Antibody Fv variants against an archaeal toxin-antitoxin protein

The target is an archaeal cytotoxic translational repressor from a toxin-antitoxin stability system, or possibly one domain of it. The site spans its N-terminal strand, the adjoining helices and a largely hydrophobic patch of sheet.

Target sequence: MFSVSLHPDVVKFLDRLAEPDRKRCVDVLKKLKEDPFTPRSGVDIKKLKGEKRVMYRLRIGDYRFEYFVEGNSVYVVEAFKRSRGYRK

Starting Fv: VH: QVQLVQSGAEVKKPGASVKVSCKGSGYSFRYFDIHWVRQAPGQRLEWIGEITPNKGRTYYNQKFKGRVTLTVDISASTAYMELSSLRSEDTAVYYCARASMQNLTGDGLGVWGQGTLVTVSS VL: DVVMTQSPLSLPVTPGEPASISCRSSQSLVSGLLGNGLNWYLQKPGQSPQLLIYGASNRASGVPDRFSGSGSGTDFTLKISRVEAEDVGVYYCMQDKHYPHTFGQGTKVEIK

Predicted structure:
Amino acid sequence: MFSVSLHPDVVKFLDRLAEPDRKRCVDVLKKLKEDPFTPRSGVDIKKLKGEKRVMYRLRIGDYRFEYFVEGNSVYVVEAFKRSRGYRK
Amino acid sequence: QVQLVQSGAEVKKPGASVKVSCKGSGYSFRYFDIHWVRQAPGQRLEWIGEITPNKGRTYYNQKFKGRVTLTVDISASTAYMELSSLRSEDTAVYYCARASMQNLTGDGLGVWGQGTLVTVSS
Amino acid sequence: DVVMTQSPLSLPVTPGEPASISCRSSQSLVSGLLGNGLNWYLQKPGQSPQLLIYGASNRASGVPDRFSGSGSGTDFTLKISRVEAEDVGVYYCMQDKHYPHTFGQGTKVEIK
């Protein structure tokens, strides 16, 4: 199992969400403990290319969380809502 | 292994400035906050400020506002703390520390540099 | 600034004896969904501080089971179930919920 650690900015992002969305995001982020690499039902993971370090993006509704894995730790370092001007 | 290695001890006169370096290794430097903490002889630890390397965002203890500047050089995996207008009460050991990220229950300063003694004397 | 108050400030102990250190904050350290912004450090003689406990109750990696943290809100406790000679040094609590982050005065633990 992996630990899931959040940058303070990600914590602040989650704290600003309305409770249903915050609970959903936290619940899905916790699923990275079992497998942070494999996309699966309810866990929408995409491997990002072009980075010196291998990065991943977890999509939860309109929200995006970017993370990397070092050892047995998942480090979630960015969180944002889908851009209004970007559809694809 | 994760390490923070600081520059060596410095002796300064009142009114001068000092710049302490803190080189990180063994981890993805740009994604972990660096905090600076000092300890005057016989005194408690005192938080100076923090910097988020990939964003350049800083927070400073207001006690040092106007005298402290935190910067990073991401390509060198190095953080810097500059303290200006030095006074004798600035004599202390200065530490850099990497924040551990919050494991859904909070996190502390998990990795510390060895400390840099700065002595301010006339 | 949030004031962190430790008690006692000096704690002489006999090896094998339990020890308990109190830390009180002037403001609540509850941090949204993620618990309490209260950490414990040990600074052994001549060394940099080392993290013992984060989030009030979580042991940092490599920290022995004899160390435990408890408490919530404004009142926190660090316990050492059986003090060993290597546990001597100054213990600090620190809050990271509010800016600026602040430390307690320190509790010096020494063998009597």

All structures and effects on binding described here come from computation, not measurement. Numbering is sequential along each chain and follows no antibody scheme. Binder residues are labelled heavy or light, and each design is compared with the incumbent, the best design so far.

The first design makes heavy M101E in CDR-H3, where the methionine lies against target S5, L6, H7, Y75 and V77. The change is predicted to impair binding. No reliable model of the complex emerges, but a carboxylate is probably costly to bury on this partly nonpolar surface.

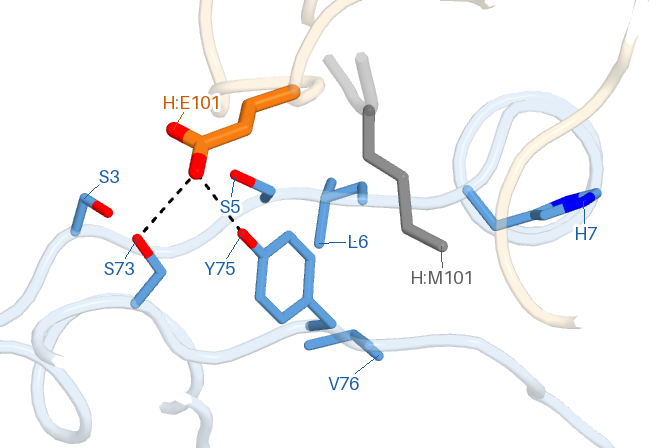
Heavy M101E near target S5, L6, H7 and Y75, with the old side chain in gray, the new one in orange and target residues in blue. In every panel, a dashed line is a polar contact in that particular model; only those that persist from model to model count as bonds in the text.

Heavy Y27K+D33G alters CDR-H1, where the tyrosine grazes target E70 and the aspartate hydrogen-bonds to target H7. The pair is inferior by the score, and its placement on the target is uncertain. Glycine cannot supply the side-chain hydrogen bond, although either change could be responsible.

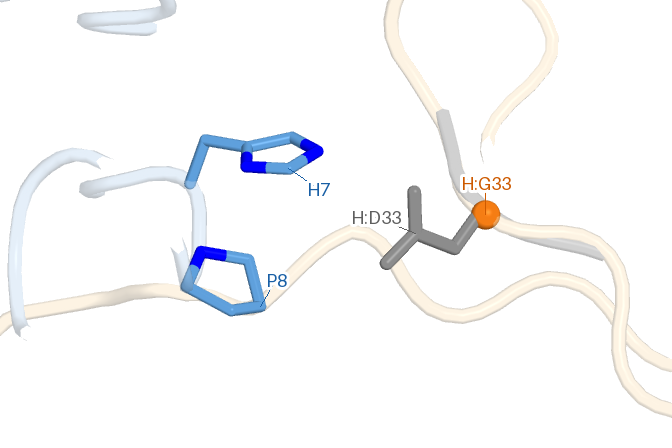
Heavy D33G, laid onto the earlier design's pose, near target H7 and P8.

In CDR-H2, heavy R57K replaces an arginine that forms a salt bridge with target D9. This is predicted to be deleterious and leaves the binding mode unresolved. Since the charge is conserved, the reach or hydrogen-bonding geometry of arginine may be what matters.

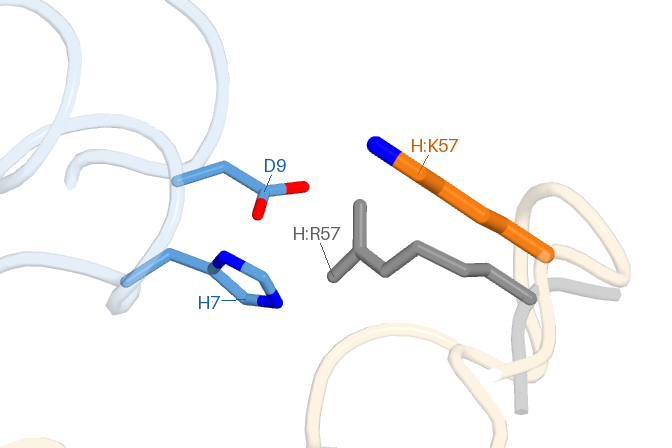
Heavy R57K with target H7 and D9.

Heavy S28G removes a CDR-H1 side chain that hydrogen-bonds to target R53 and E70 and rests against target F68; the serine's backbone also bonds to E70. The design is predicted to bind less well, with no dependable structure to inspect. Loss of the hydroxyl and a looser loop are both plausible causes.

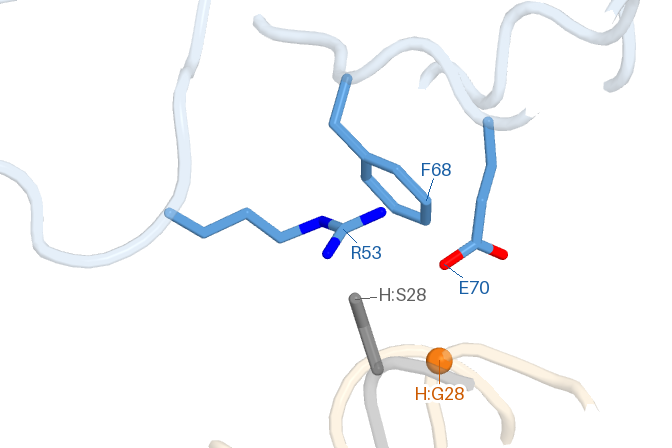
Heavy S28G with target R53, F68 and E70.

Heavy L104Y changes a CDR-H3 leucine that contacts target L6 and K30. It is predicted to improve binding, and the design becomes the incumbent. Tyrosine keeps the same partners, so the contacts alone do not explain the gain; its broad ring may cover the target leucine and the aliphatic stem of the lysine more fully.

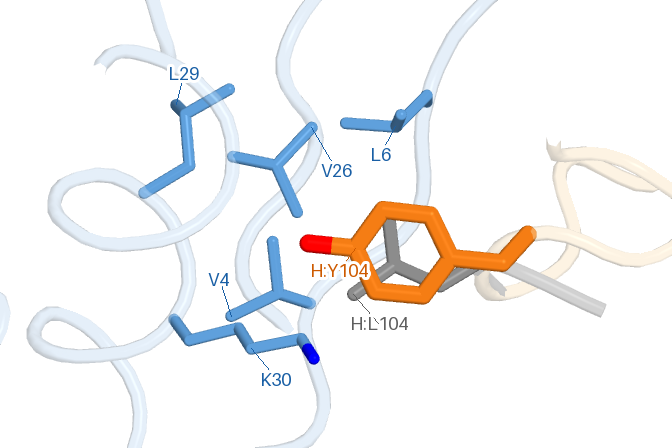
Heavy L104Y among target V4, L6, V26, L29 and K30.

On this background, heavy Y31M replaces a CDR-H1 ring seated against target R53, M55, F68 and V77. The change is predicted to be strongly deleterious, and the Fv cannot be placed with confidence. A flexible chain, though hydrophobic, is probably a poor substitute for a flat ring on this patch.

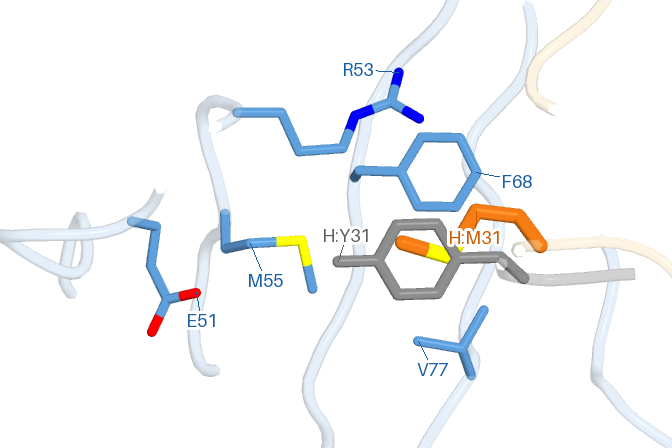
Heavy Y31M with target R53, M55, F68 and V77.

Heavy Y27F+F32Y removes a hydroxyl from one CDR-H1 ring and adds it to another. Heavy Y27 only brushes target E70, whereas heavy F32 sits against target F68 and Y75. The result is far inferior by the score and yields no trustworthy complex. A hydroxyl may fit poorly beside the target's rings, but the design does not separate the changes.

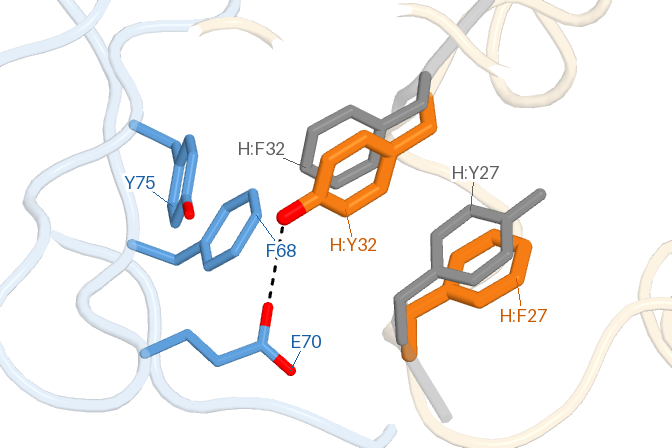
Heavy Y27F+F32Y near target F68, E70 and Y75.

Light S31F enlarges a CDR-L1 residue in marginal contact with target D15. It is predicted to impair binding. The phenylalanine remains just as peripheral, so it probably leaves a hydrophobic ring beside a carboxylate without useful packing in return.

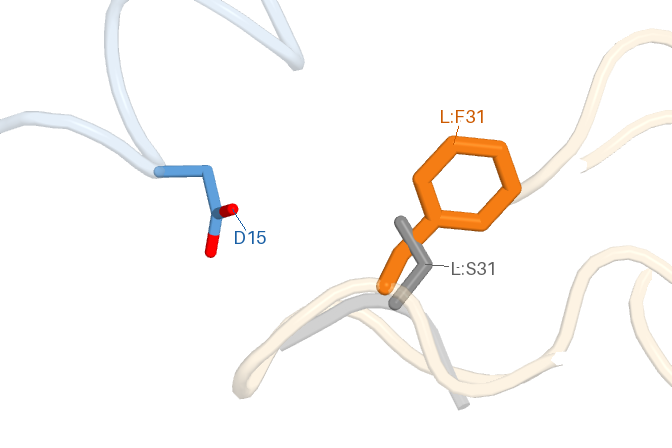
Light S31F beside target D15.

The next design is heavy Y104I + light L34M. The tyrosine contacts target L6 and K30, and the CDR-L1 leucine contacts target V11. Together the changes are predicted to impair binding severely. Methionine still meets V11, while isoleucine hardly reaches L6 and K30. This suggests that a smaller, β-branched residue underfills heavy position 104, although the light-chain change may contribute.

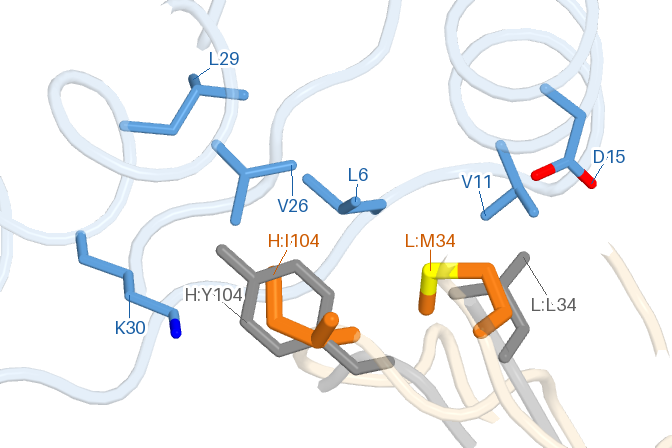
Heavy Y104I + light L34M with target L6, V11, D15 and K30.

Heavy D33G + light Y99W changes the aspartate that hydrogen-bonds to and lies against target H7, along with a CDR-L3 tyrosine that skims target K12. This combination is predicted to be highly deleterious, and its docking is uncertain. Losing the bond to H7 is a reasonable explanation, but the glycine again comes with a second change.

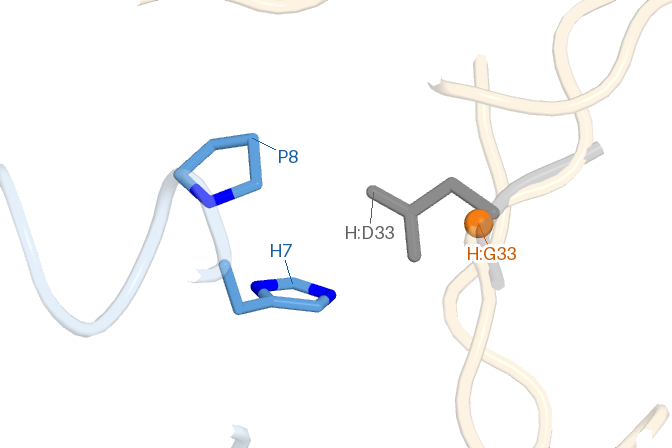
Heavy D33G with target H7 and P8.

Heavy D33T changes the same partner of target H7 on its own. The design scores far below the incumbent and has no reliable bound structure. Threonine is polar but uncharged and branched, so the position appears to need the charge or geometry of aspartate, consistent with both glycine-containing designs.

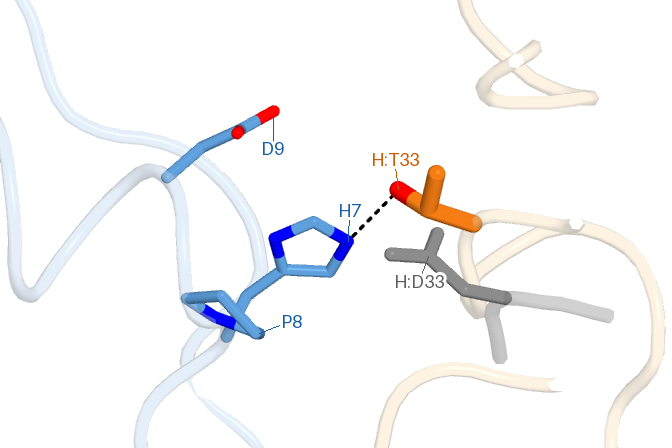
Heavy D33T with target H7, P8 and D9.

Heavy T52Y replaces a CDR-H2 threonine that scarcely reaches target H7. The change is predicted to be beneficial and joins heavy L104Y in the incumbent. The tyrosine now packs against H7, probably filling space that threonine leaves open beside the imidazole. Elsewhere, heavy Y31 loses its contact with target R53.

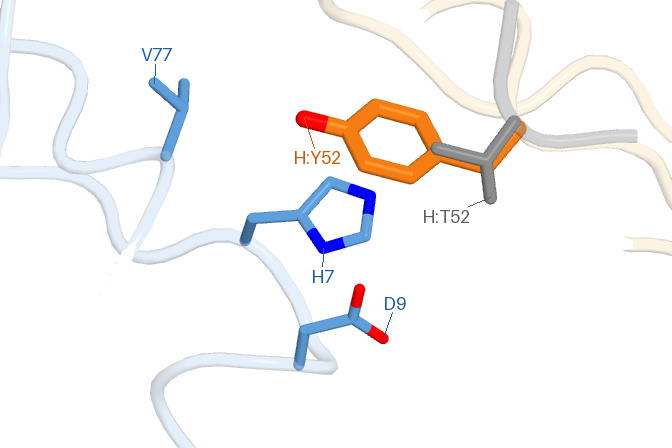
Heavy T52Y with target H7, D9 and V77.

Heavy Y31M is then made in this incumbent, where the ring covers target M55, F68 and V77. Once more it is predicted to impair binding greatly. Methionine retains M55 and F68 but loses V77, supporting the inference that a ring spans the patch better.

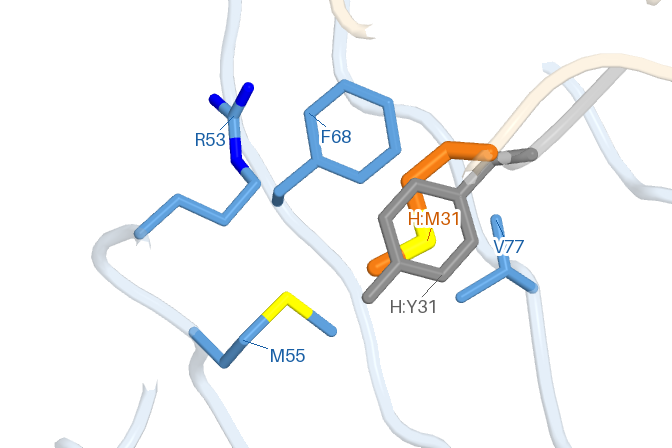
Heavy Y31M near target R53, M55, F68 and V77.

Heavy A99L+D107H alters CDR-H3, where the alanine has no persistent target contact and the aspartate grazes target P8. The pair is far superior by the score, and both changes are carried forward. Leucine and histidine each pack against P8, and the histidine hydrogen-bonds to the backbone of target L6. In addition, the backbone of heavy Q102 bonds to target S5, and heavy Y104 forms main-chain hydrogen bonds with target V4 and L6. Enclosing the proline may help CDR-H3 pair with the target strand, though neither change can be credited alone.

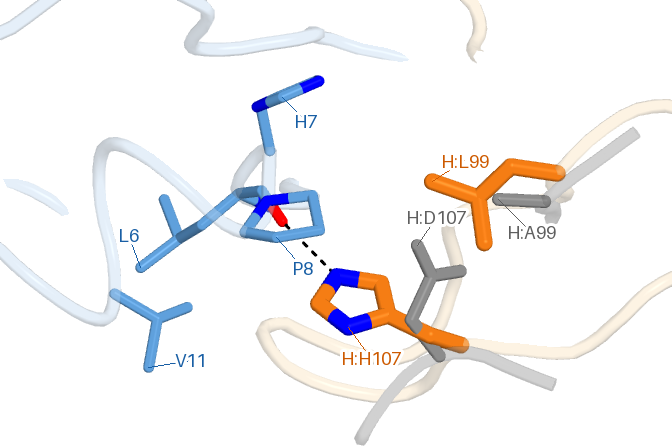
Heavy A99L+D107H with target L6, H7, P8 and V11.

Heavy F32Y+K55A changes the phenylalanine lying against target F68 and Y75 and a CDR-H2 lysine that forms a salt bridge with target D9. Predicted binding falls sharply. The alanine makes no lasting contact, the tyrosine only skirts target F68, E70 and Y75, and heavy S28 loses its hold on F68 and E70. New hydrogen bonds from heavy Y52 to the target V77 backbone, heavy N54 to target E78 and light Y99 to target K12 do not compensate. A displaced CDR-H1 and the missing salt bridge may both contribute.

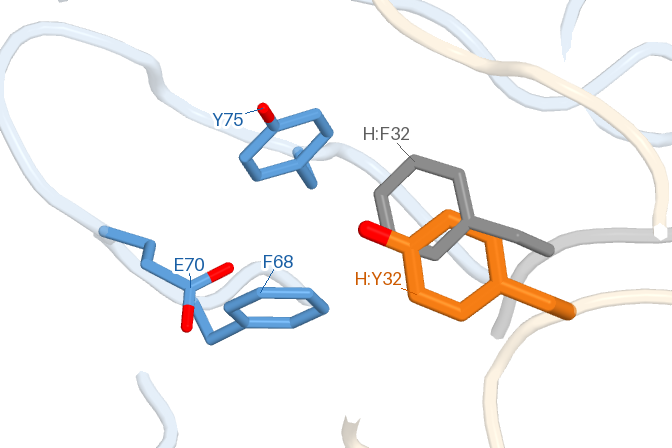
Heavy F32Y with target F68, E70 and Y75.

Heavy Y31F removes the hydroxyl from a tyrosine that, in this incumbent, touches target R53 as well as M55, F68 and V77. The change is predicted to be roughly neutral, and the incumbent keeps tyrosine. Phenylalanine preserves all these contacts except R53, suggesting that the ring does most of the work.

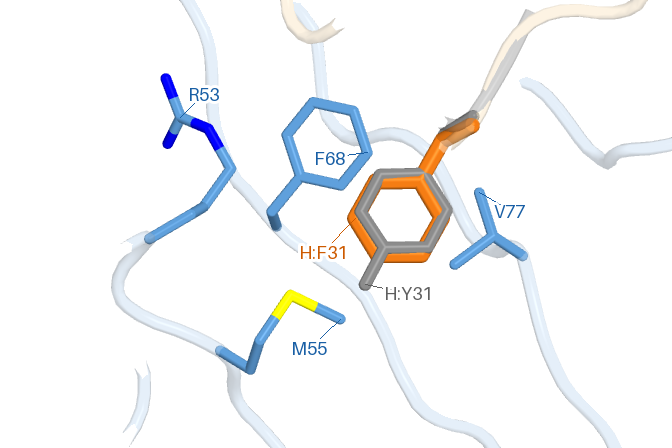
Heavy Y31F with target R53, M55, F68 and V77.

Heavy Y31I puts a branched aliphatic residue in place of the same ring on target R53, M55, F68 and V77. It is markedly inferior by the score. Isoleucine contacts target F68, Y75 and V77 but gives up R53 and M55. Heavy S28 and F32 both lose target F68, and the serine loses its backbone bond to target E70, while light Y99 gains a hydrogen bond to target K12. An aromatic residue here probably both covers the patch and positions its CDR-H1 neighbours.

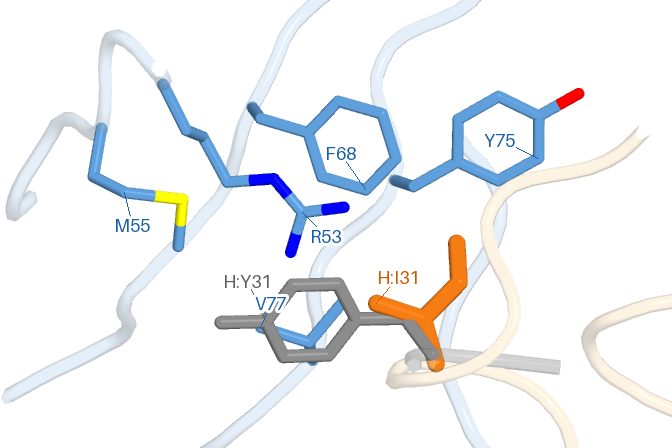
Heavy Y31I with target R53, M55, F68, Y75 and V77.

The best design overall carries heavy T52Y+A99L+L104Y+D107H with an unchanged light chain. It is predicted to bind far better than the starting Fv, and its interface is modelled with confidence.

Final Fv: VH: QVQLVQSGAEVKKPGASVKVSCKGSGYSFRYFDIHWVRQAPGQRLEWIGEIYPNKGRTYYNQKFKGRVTLTVDISASTAYMELSSLRSEDTAVYYCARLSMQNYTGHGLGVWGQGTLVTVSS VL: DVVMTQSPLSLPVTPGEPASISCRSSQSLVSGLLGNGLNWYLQKPGQSPQLLIYGASNRASGVPDRFSGSGSGTDFTLKISRVEAEDVGVYYCMQDKHYPHTFGQGTKVEIK

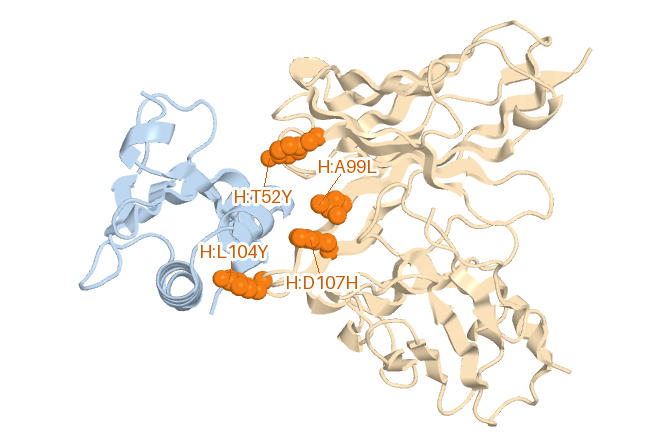
The final complex, with the target in pale blue, the binder in pale orange and side chains that differ from the start as orange spheres.

The predictions favor a binder whose CDR-H3 backbone hydrogen-bonds along target V4 to L6, with tyrosine at heavy 104 covering target V4, L6, V26 and K30, and leucine and histidine together at heavy 99 and 107 against target P8. Target H7 is best served by aspartate at heavy 33 and tyrosine at heavy 52, with methionine at heavy 101 alongside. Target D9 pairs with lysine at heavy 55 and arginine at heavy 57. The sheet patch favors tyrosine or phenylalanine at heavy 31, supported by serine at heavy 28 and probably phenylalanine at heavy 32, while light L33 and L34 add nonpolar contact with the helices.

The predictions disfavor methionine or isoleucine at heavy 31, glycine at heavy 28, loss of aspartate at heavy 33, lysine at heavy 57, glutamate at heavy 101 and phenylalanine at light 31. Tyrosine at heavy 32, alanine at heavy 55 and isoleucine at heavy 104 also look unfavorable, although that evidence comes only from paired changes.